The target was the ascorbate-specific PTS system EIIA component from Facklamia hominis: MSSFPIKIRFEDSSTNWQTAIRTASQSLLDENLITENYVDKMIQNVKDLGEYILLAPKIAMPHARPEDGSNTTAISFLKLKQAVPFDSGRLVSLFIVLATKNSEDHLELLAKVAQLIDSSEKIDQLIASKTPKDFLSLCQLFLQEEE

The starting minibinder, 94 residues long, was: SKEEPIEDIAARLPIAYRFAKGSENFKEVIEDMEFFIDKVSKDFPEARKILEEAIKELKKAKTRKEILRIIKRAMKRIEKLNPKAKKLFKKFLQ

Computed backbone of the complex, before any changes:
């Protein structure tokens, strides 16, 4: 069971990976859970640190530090029907924006995300889901898989 | 702070572990780890060394059992380097 906000957004496509990160962040911005600076820093971190956010095949997990503009701990998903390439040519269909208020929560969210995407079958089911409700149900199912 | 990126670096290991347990598509995960090390781990030379050594061993591994052992060893080495990673790894050591 989640104790933090979860946002889920489906889109057909994105112009580029930078736009995808901004789109994935929009619900958190609209609720003042993160600032515009946080989004800018996530994009800048990819430019500065490379494609470290490519956590698993088809998956990107952008984030920044709490002091960059996160007011809370939250997670926002953007699922794209048409994958978007990063500069390396790697294709991403699922963006998972993490916002955290401290490093403890960051580790906890990272562990939960890893549990959602630790097999090709789980990733494919998340990407193939038809509605945000179905997507959320899959997330709840996969997180109940204790051990 | 520099601790946050090292935790993200460390997250690759439990994900790779789970892929090795349940998937034949493990080569792509190794390639992702190799790409990641090349692009982001320069500021963390001890963690980079641990991951580079693990990748060299993984490329030579012949069995799933050997792959799982290599990853688990690398996880324990990272845990000694950054004790905060223990929480992340505990959820994947089953």
């Amino acid at each position: 069971m989640s104790s933090f906000p979860i946002k889920i957004r489906f889109e057909d496509s994105s112009t580029n990976w930078q736009t995808a990160i901004r789109t994935a962040s929009q619900s958190l911005l609209d609720e003042n859970l993160i600032t515009e600076n946080y989004v800018d820093k996530m994009i800048q971190n990819v430019k500065d640190l490379g494609e470290y956010i490519l956590l698993a095949p088809k998956i990107a997990m952008p984030h920044a530090r709490p002091e960059d503009g996160s007011n809370t701990t939250a997670i926002s998903f953007l699922k794209l029907k048409q994958a978007v390439p990063f500069d390396s040519g790697r294709l991403v269909s699922l963006f998972i924006v993490l916002a955290t208020k401290n490093s403890e929560d960051h580790l906890e969210l990272l562990a939960k995300v890893a549990q959602l995407i630790d097999s090709s079958e789980k990733i494919d089911q998340l990407i193939a889901s038809k509605t945000p409700k179905d997507f959320l149900s899959l997330c709840q199912l996969f997180l109940q898989e204790e051990e | 702070s520099k601790e946050e990126p090292i935790e993200d670096i460390a997250a690759r290991l439990p994900i790779a572990y789970r892929f090795a347990k349940g998937s034949e598509n493990f080569k792509e995960v190794i390639e992702d780890m190799e790409f990641f090390i090349d692009k982001v781990s320069k500021d963390f030379p001890e963690a980079r060394k641990i991951l580079e050594e693990a990748i060299k061993e993984l490329k030579k591994a012949k069995t799933r059992k050997e792959i799982l052992r290599i990853i688990k060893r690398a996880m324990k080495r990272i845990e000694k380097l950054n004790p905060k990673a223990k929480k992340l790894f505990k959820k994947f050591l089953q």

The site on the target combined a helical stretch, bearing His106, Leu107, Leu110 and Ala114, with a loop running from Tyr52 to Pro57. Around these lay His63, Arg90 and Asp118. The binder faced this surface with its first, second and fifth helices. Every structure and binding effect described here was computed, and none was measured.

Each variant was built on the best design so far, called the baseline. In what follows, all replacements are in the binder.

Given Arg18Leu and Phe35Glu, the first variant was expected to fall far short of the baseline in binding the target. The binder's Arg18 had formed a salt bridge with the target's Asp118, while Phe35, in the second helix, had rested against the target's Ser88 and Arg90. Leucine cannot pair with a charge, and glutamate lacks a ring's broad surface. The variant could not be placed reliably on the target, and either change might have been responsible.

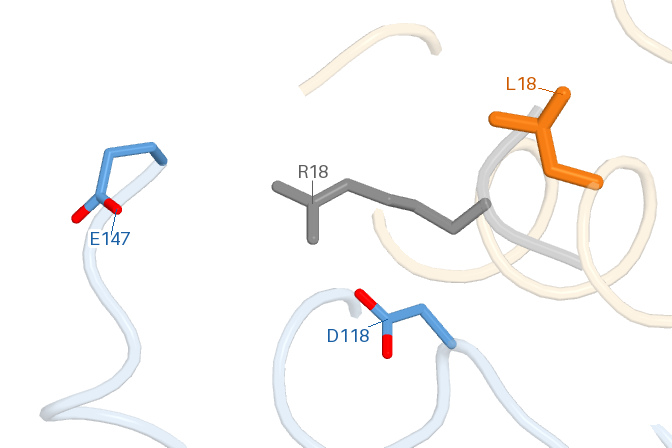
Arg18Leu is overlaid on the baseline pose near the target's Asp118 and Glu147, with the old side chain gray, the new one orange and target residues blue. In every panel, a dashed line is a polar contact in that particular model; the text goes by what most predictions agree on, which may be fewer bonds.

Predicted binding strength for the Ile15Glu variant was far lower than for the baseline. Ile15, in the first helix, had sat among the target's Leu55, Ala114 and Ile117. Putting a carboxylate in such greasy surroundings means stripping away its water with no charged partner to compensate, which probably explains why no convincing complex emerged.

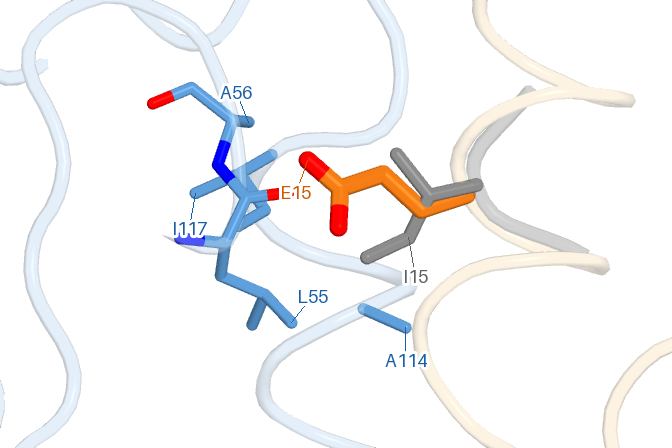
Ile15Glu is overlaid on the baseline pose beside the target's Leu55, Ala56, Ala114 and Ile117.

With Glu7Asp, Glu28Val and Lys84Ala, predicted affinity was diminished relative to the baseline. The binder's Glu7 had leaned on the target's Leu107 and Glu28 on its Pro57, while Lys84 had only grazed Ser103 and Leu107. All three replacements shortened a side chain, so lost reach was a plausible cause, but the modelled arrangement was too uncertain to say where it mattered.

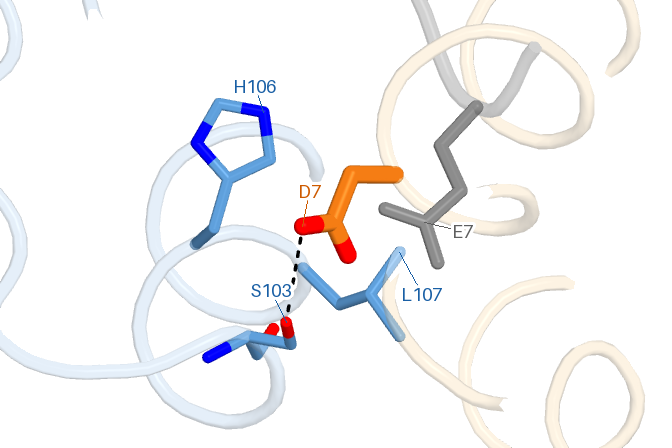
Glu7Asp is shown with the target's Ser103, His106 and Leu107.

Against the target, a variant combining Arg18Leu, Phe35Glu and Lys39Glu was predicted to perform far worse than the baseline. It repeated the earlier pair and reversed the charge of Lys39, which had just brushed the target's Leu49. Again there was no dependable pose. Since the pair had fared badly by itself, this said little about position 39.

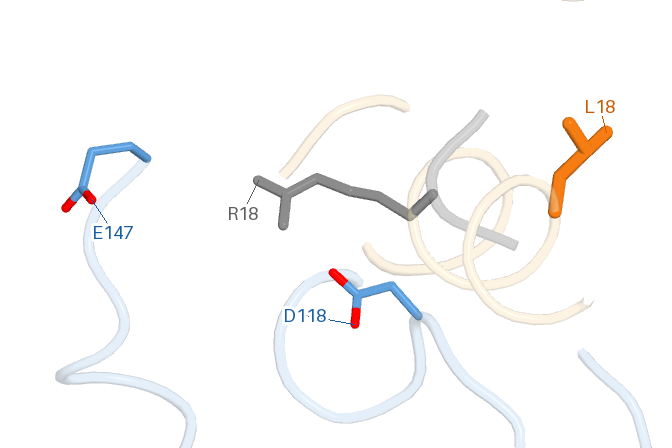
Arg18Leu from the triple variant is laid onto the baseline pose near the target's Asp118 and Glu147.

The binder was next modified through Glu4Pro, Asp8Pro and Phe35Tyr, and its computed affinity fell sharply. Glu4 had touched the target's Arg65 and His106, and Asp8 had hydrogen-bonded to its His63 and His106. Proline cannot make those side-chain bonds, and it lacks the backbone hydrogen that a helix relies on. The prolines therefore looked likelier culprits than the hydroxyl added at position 35, though no trustworthy structure was available to check.

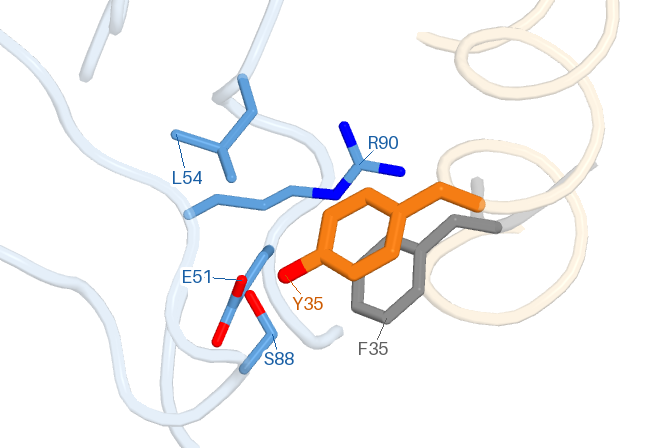
Phe35Tyr is superimposed on the baseline pose with the target's Glu51, Leu54, Ser88 and Arg90.

Were Arg18Gln and Lys39Phe adopted, the prediction said, the target would be held about as tightly as by the baseline. Gln18 stayed against the target's Asp118 without the salt bridge, and no longer put a positive charge near its Lys122. Phe39 settled against the target's Gly50 and Glu51. The salt bridge thus seemed dispensable, although the new ring may have offset its loss. The baseline was retained.

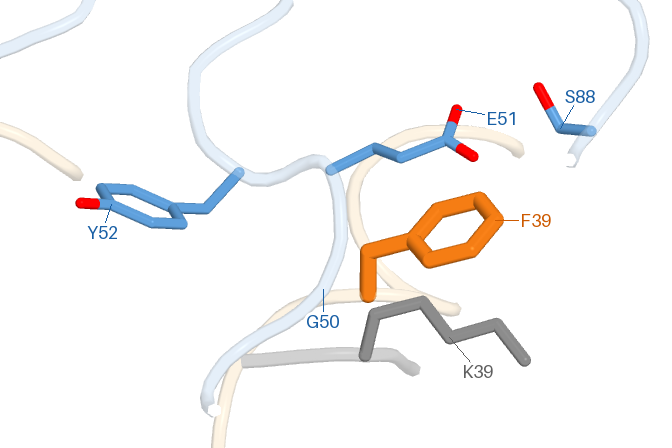
Lys39Phe is shown with the target's Gly50, Glu51, Tyr52 and Ser88.

Given Leu88Glu, the variant was expected to bind far more weakly than the baseline. Leu88, in the binder's fifth helix, had covered the target's Leu110 and Ala111. With glutamate there, the model found no reliable way to dock the binder. As at position 15, the likely problem was a charge pressed against a hydrophobic surface.

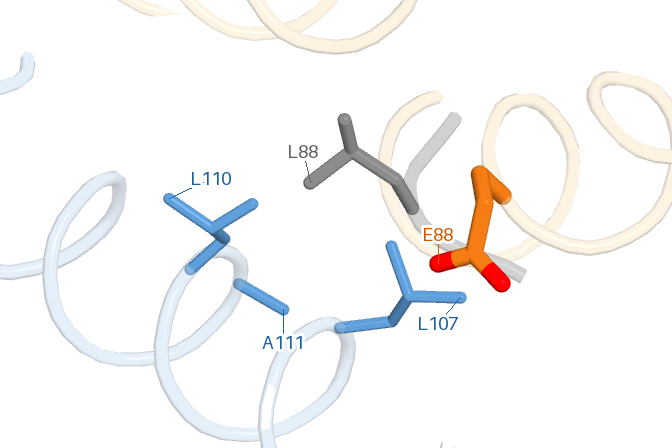
Leu88Glu is shown facing the target's Leu107, Leu110 and Ala111.

Modelled binding strength for the variant with Asp32Asn and Phe36Tyr was higher than for the baseline. The binder's Asn32 traded a salt bridge with the target's Arg90 for a hydrogen bond, and also met its Leu54. Tyr36 lay against the target's Tyr52 just as the phenylalanine had, keeping the aromatic contact while adding a hydroxyl that can face water. Meanwhile, the binder's Phe35 lost touch with Ser88 and Arg90. Neither replacement could be credited alone, and both entered the new baseline.

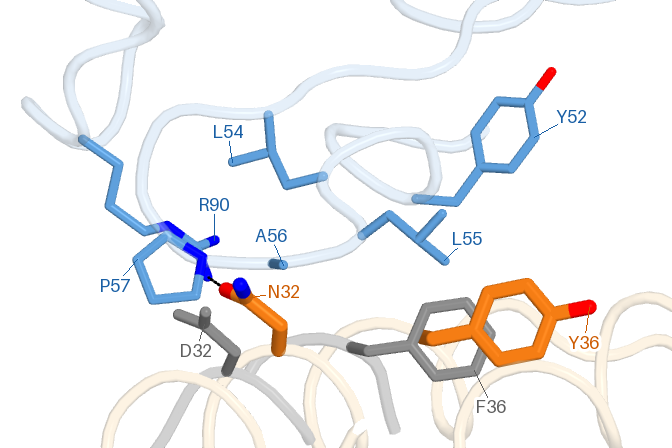
Asp32Asn and Phe36Tyr are shown with the target's Tyr52, Leu54, Pro57 and Arg90.

With Lys39Glu and Leu88Val, computed affinity dropped below the baseline's. Glu39 shifted from the target's Leu49 to its Tyr52. Leu88 had by now spanned the target's Leu107, Leu110 and Ala111, but the shorter valine reached only Leu107. The first helix loosened as well, with Asp8, Arg12 and Ile15 losing their holds on the target's His63, Leu54 backbone and Ile117, respectively. Position 88 seemed to need length as well as hydrophobicity, though the charge reversal may have contributed.

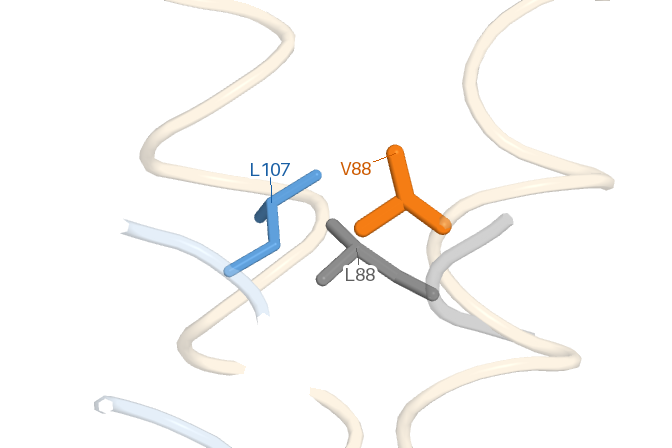
Leu88Val is shown beside the target's Leu107, with the old binder laid onto the new pose.

The variant carrying Arg12Glu and Leu88Phe was predicted to perform far worse against the target than the baseline. The binder's Arg12 had donated hydrogen bonds to the backbone of the target's Tyr52 and Leu54 while lying along Leu55. Glutamate cannot donate to backbone carbonyls, and phenylalanine may have been too bulky for the space Leu88 filled. No credible complex was obtained, and the two effects could not be separated.

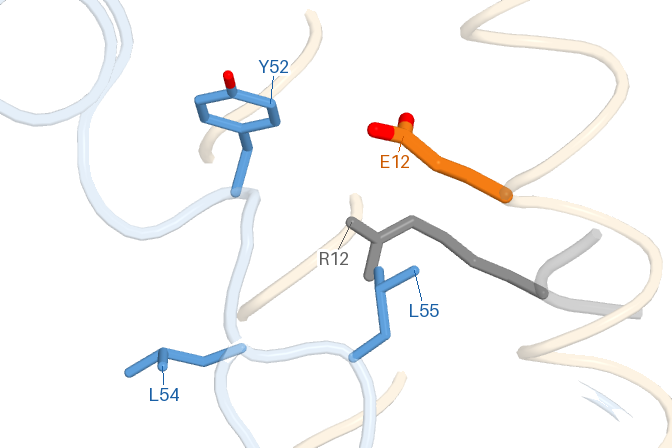
Arg12Glu is shown next to the target's Tyr52, Leu54 and Leu55.

Through Pro14Ala alone, the binder's predicted affinity rose greatly. Neither proline nor alanine made lasting contact with the target here, so the effect was presumably indirect. Proline strains the middle of a helix, whereas alanine suits it, and the replacement may have steadied the helix carrying Arg12 and Ile15. In keeping with that, the binder's Glu4 and Glu7 gained contact with the target's His106, the latter by a hydrogen bond, and its Asn25 reached Pro57. This variant became the baseline.

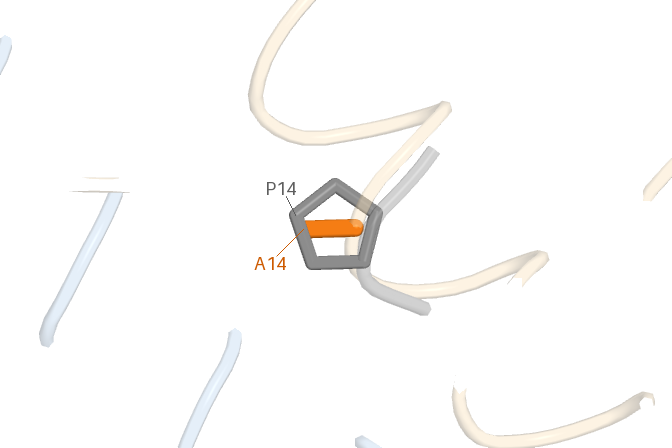
Pro14Ala is shown with no target residue close enough to be drawn.

Should Ser23Asp, Val29Ile and Asn32Asp be adopted, the model indicated, the target would be held more tightly. Asp23, in a binder loop, made no persistent contact, although neighbouring Glu24 gained a hydrogen bond to the backbone of the target's Ser120. Ile29 lightly met the target's Ala56 as well as Pro57. Restoring Asp32 brought back the salt bridge with the target's Arg90, now joined by contact with Leu55 and a hydrogen bond to the backbone of Ala56.

All three were carried forward, their individual shares unknown. The reversal at position 32 was also a reason not to assume that asparagine had driven the earlier gain.

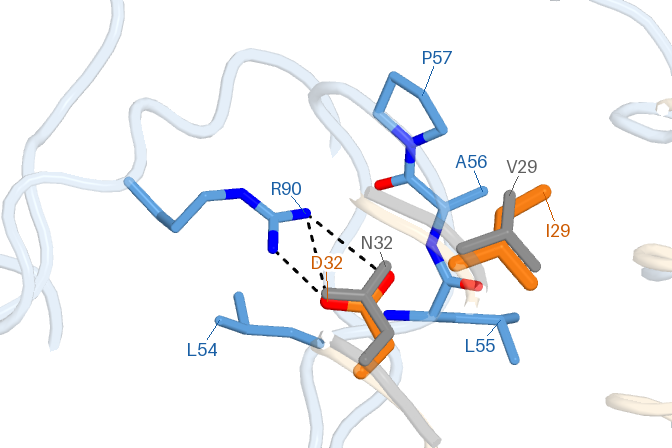
Asn32Asp and Val29Ile are shown with the target's Leu54, Leu55, Ala56, Pro57 and Arg90.

Given Glu7Leu, Ala11Ser and Ile15Asn, the variant was expected to trail the baseline by a wide margin. Glu7 had lain against the target's His106 and Leu107, Ala11 against Leu110, and Ile15 against Leu55, Ala114 and Ile117. The binder's placement became unreliable. Polar groups at positions 11 and 15 probably spoiled its hydrophobic face, echoing Ile15Glu, though the leucine could not be cleared.

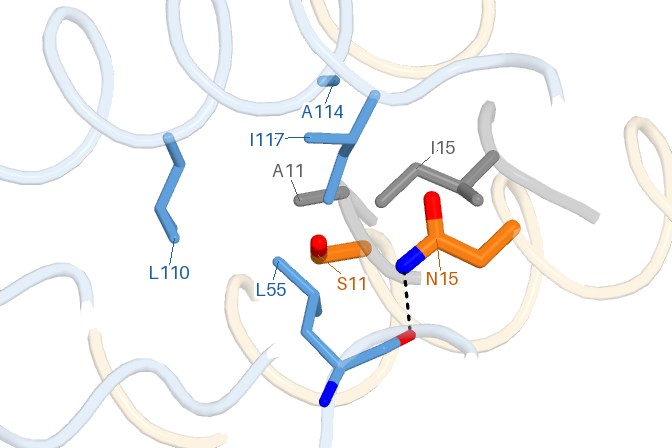
Ile15Asn and Ala11Ser are shown with the target's Leu55, Leu110, Ala114 and Ile117.

Binding strength for the variant with Arg12Val, Lys39Tyr and Phe92Val was computed to be lower than for the baseline. Val12 lost arginine's hydrogen bonds to the target backbone and only skimmed Leu55. Phe92, in the fifth helix, had covered the target's Ala114, Gln115 and Asp118, and valine kept none of this. Tyr39 preserved the lysine's contacts with the target's Leu49 and Tyr52, so the two valines were the likelier cause.

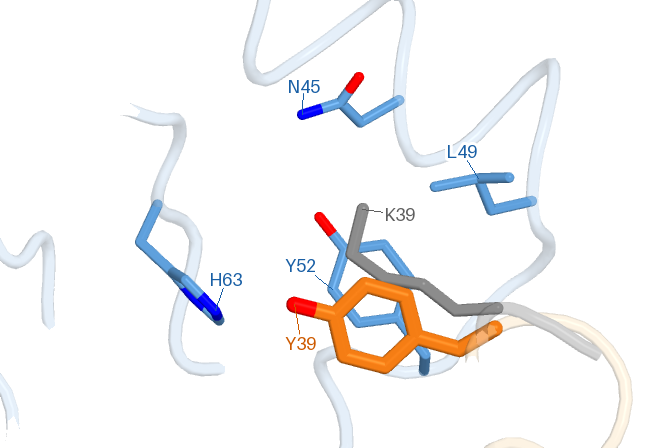
Lys39Tyr is shown with the target's Asn45, Leu49, Tyr52 and His63.

With Glu28Asp, predicted affinity was retained at about the baseline's level. The shorter acid still touched the target's Pro57 but gave up a salt bridge with its Arg90. In the binder's nearby loop, Asp23 took over from Glu24 in bonding to the target's Ser120. These contacts at the rim appeared adaptable, and the baseline stayed as it was.

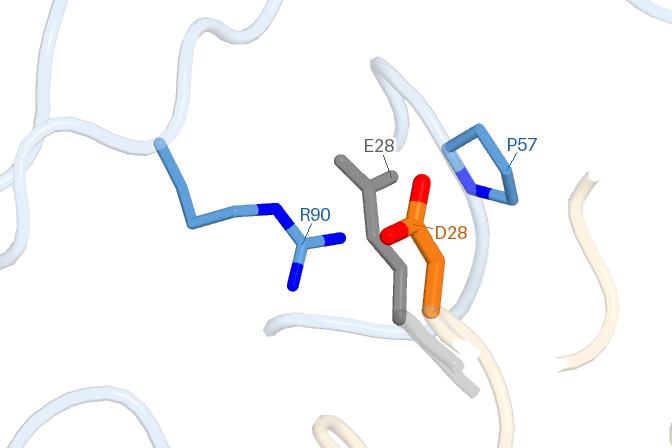
Glu28Asp is shown with the target's Pro57 and Arg90.

Against the target, the variant with Arg12Phe and Phe92Tyr performed far worse than the baseline in the model. Phe12 kept contact with the target's Leu55 but could not bond to the loop backbone. Tyr92 formed new hydrogen bonds to the target's Asp118 and the backbone of Ala114 and Gln115, yet the binder moved on the site and its Asp8 lost the bond to His106. The new bonds did not rescue the variant, and the missing arginine was a reasonable suspect.

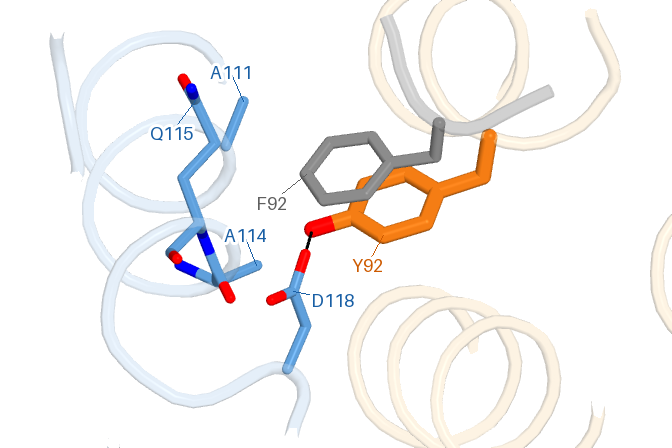
Phe92Tyr is shown with the target's Ala111, Ala114, Gln115 and Asp118.

When the binder was modified through Glu4Leu, Ile15Val and Glu24Arg, its predicted affinity fell steeply. Leu4 left the target's His106 for Tyr52. Val15, just one carbon smaller than isoleucine, kept the target's Ala114 but lost Leu55 and Ile117. Arg24 exchanged hydrogen bonds with the target's Ser120 for a salt bridge to Asp124, and the binder's Asp32 slipped off Leu54 and Leu55. An underfilled hydrophobic patch would fit the other results at position 15, but that replacement was not isolated.

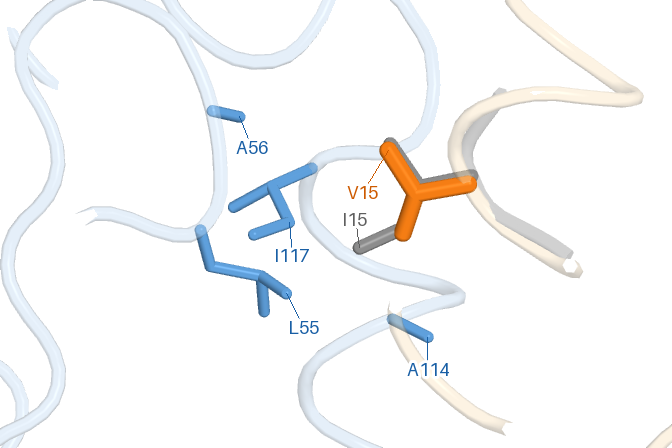
Ile15Val is shown among the target's Leu55, Ala56, Ala114 and Ile117.

Were Ala11Val and Arg12Trp adopted, the target was expected to be held much more weakly. Val11 reached the target's Leu55 as well as Leu110, while Trp12 lay on Leu55 without arginine's bonds to the backbone. The binder's Asp8 lost its hydrogen bond to His106, and Glu28 parted from Pro57 and Arg90. The extra bulk may have pushed the binder out of register, with hydrophobic contact again failing to replace what arginine had supplied.

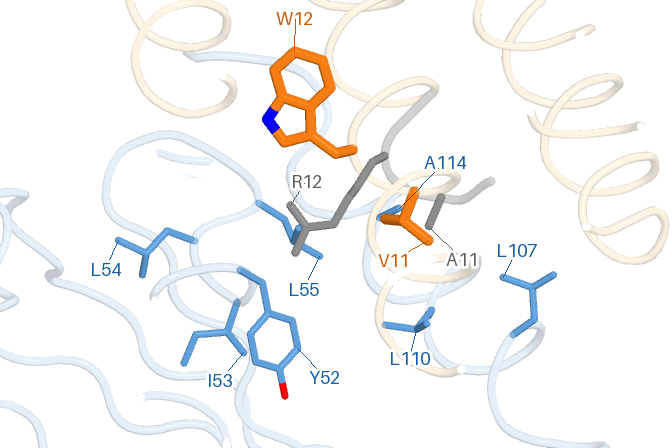
Arg12Trp and Ala11Val are shown with the target's Tyr52, Leu54, Leu55, Leu107, Leu110 and Ala114.

The best design overall was the baseline reached with Ser23Asp, Val29Ile and Asn32Asp. It differed from the start by Pro14Ala, Ser23Asp, Val29Ile and Phe36Tyr, position 32 having returned to aspartate. Its modelled interface was confident, and it was predicted to bind far better than the starting design.

Its sequence was: SKEEPIEDIAARLAIAYRFAKGDENFKEIIEDMEFYIDKVSKDFPEARKILEEAIKELKKAKTRKEILRIIKRAMKRIEKLNPKAKKLFKKFLQ

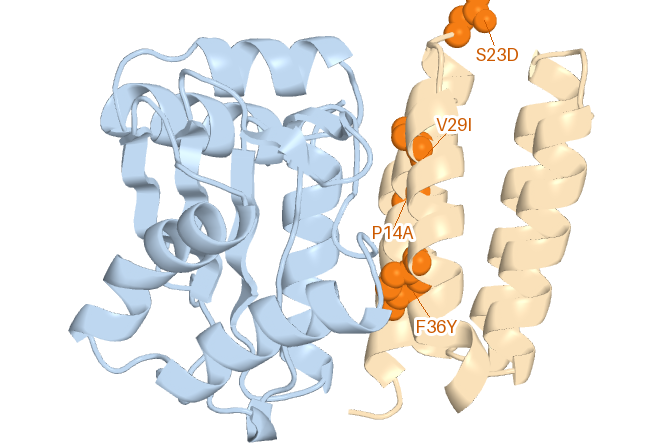
The final complex is shown with the target pale blue, the binder pale orange and the side chains that differ from the start as orange spheres.

For this target, the predictions favored well-fitted hydrophobic side chains at the centre of the interface: the binder's Ile15 against the target's Leu55, Ala114 and Ile117, and Leu88 against Leu107 and Ala111. They also favored Arg12, a long hydrogen-bond donor able to reach the backbone of the target's Tyr52 and Leu54. Every variant that altered it lost predicted affinity, although each carried other replacements too. The clearest gain from a single change came from alanine at position 14, within the helix presenting Arg12 and Ile15.

With less direct evidence, the predictions favored keeping Asp8 by the target's histidines, a small Ala11 over Leu110, Asp32 by Arg90, and aromatic rings at binder positions 35, 36 and 92. Positions 18, 28 and 39 seemed more forgiving. They disfavored charge at positions 15 and 88, smaller side chains there, proline within the first helix, and trading Arg12's hydrogen bonds for hydrophobic bulk.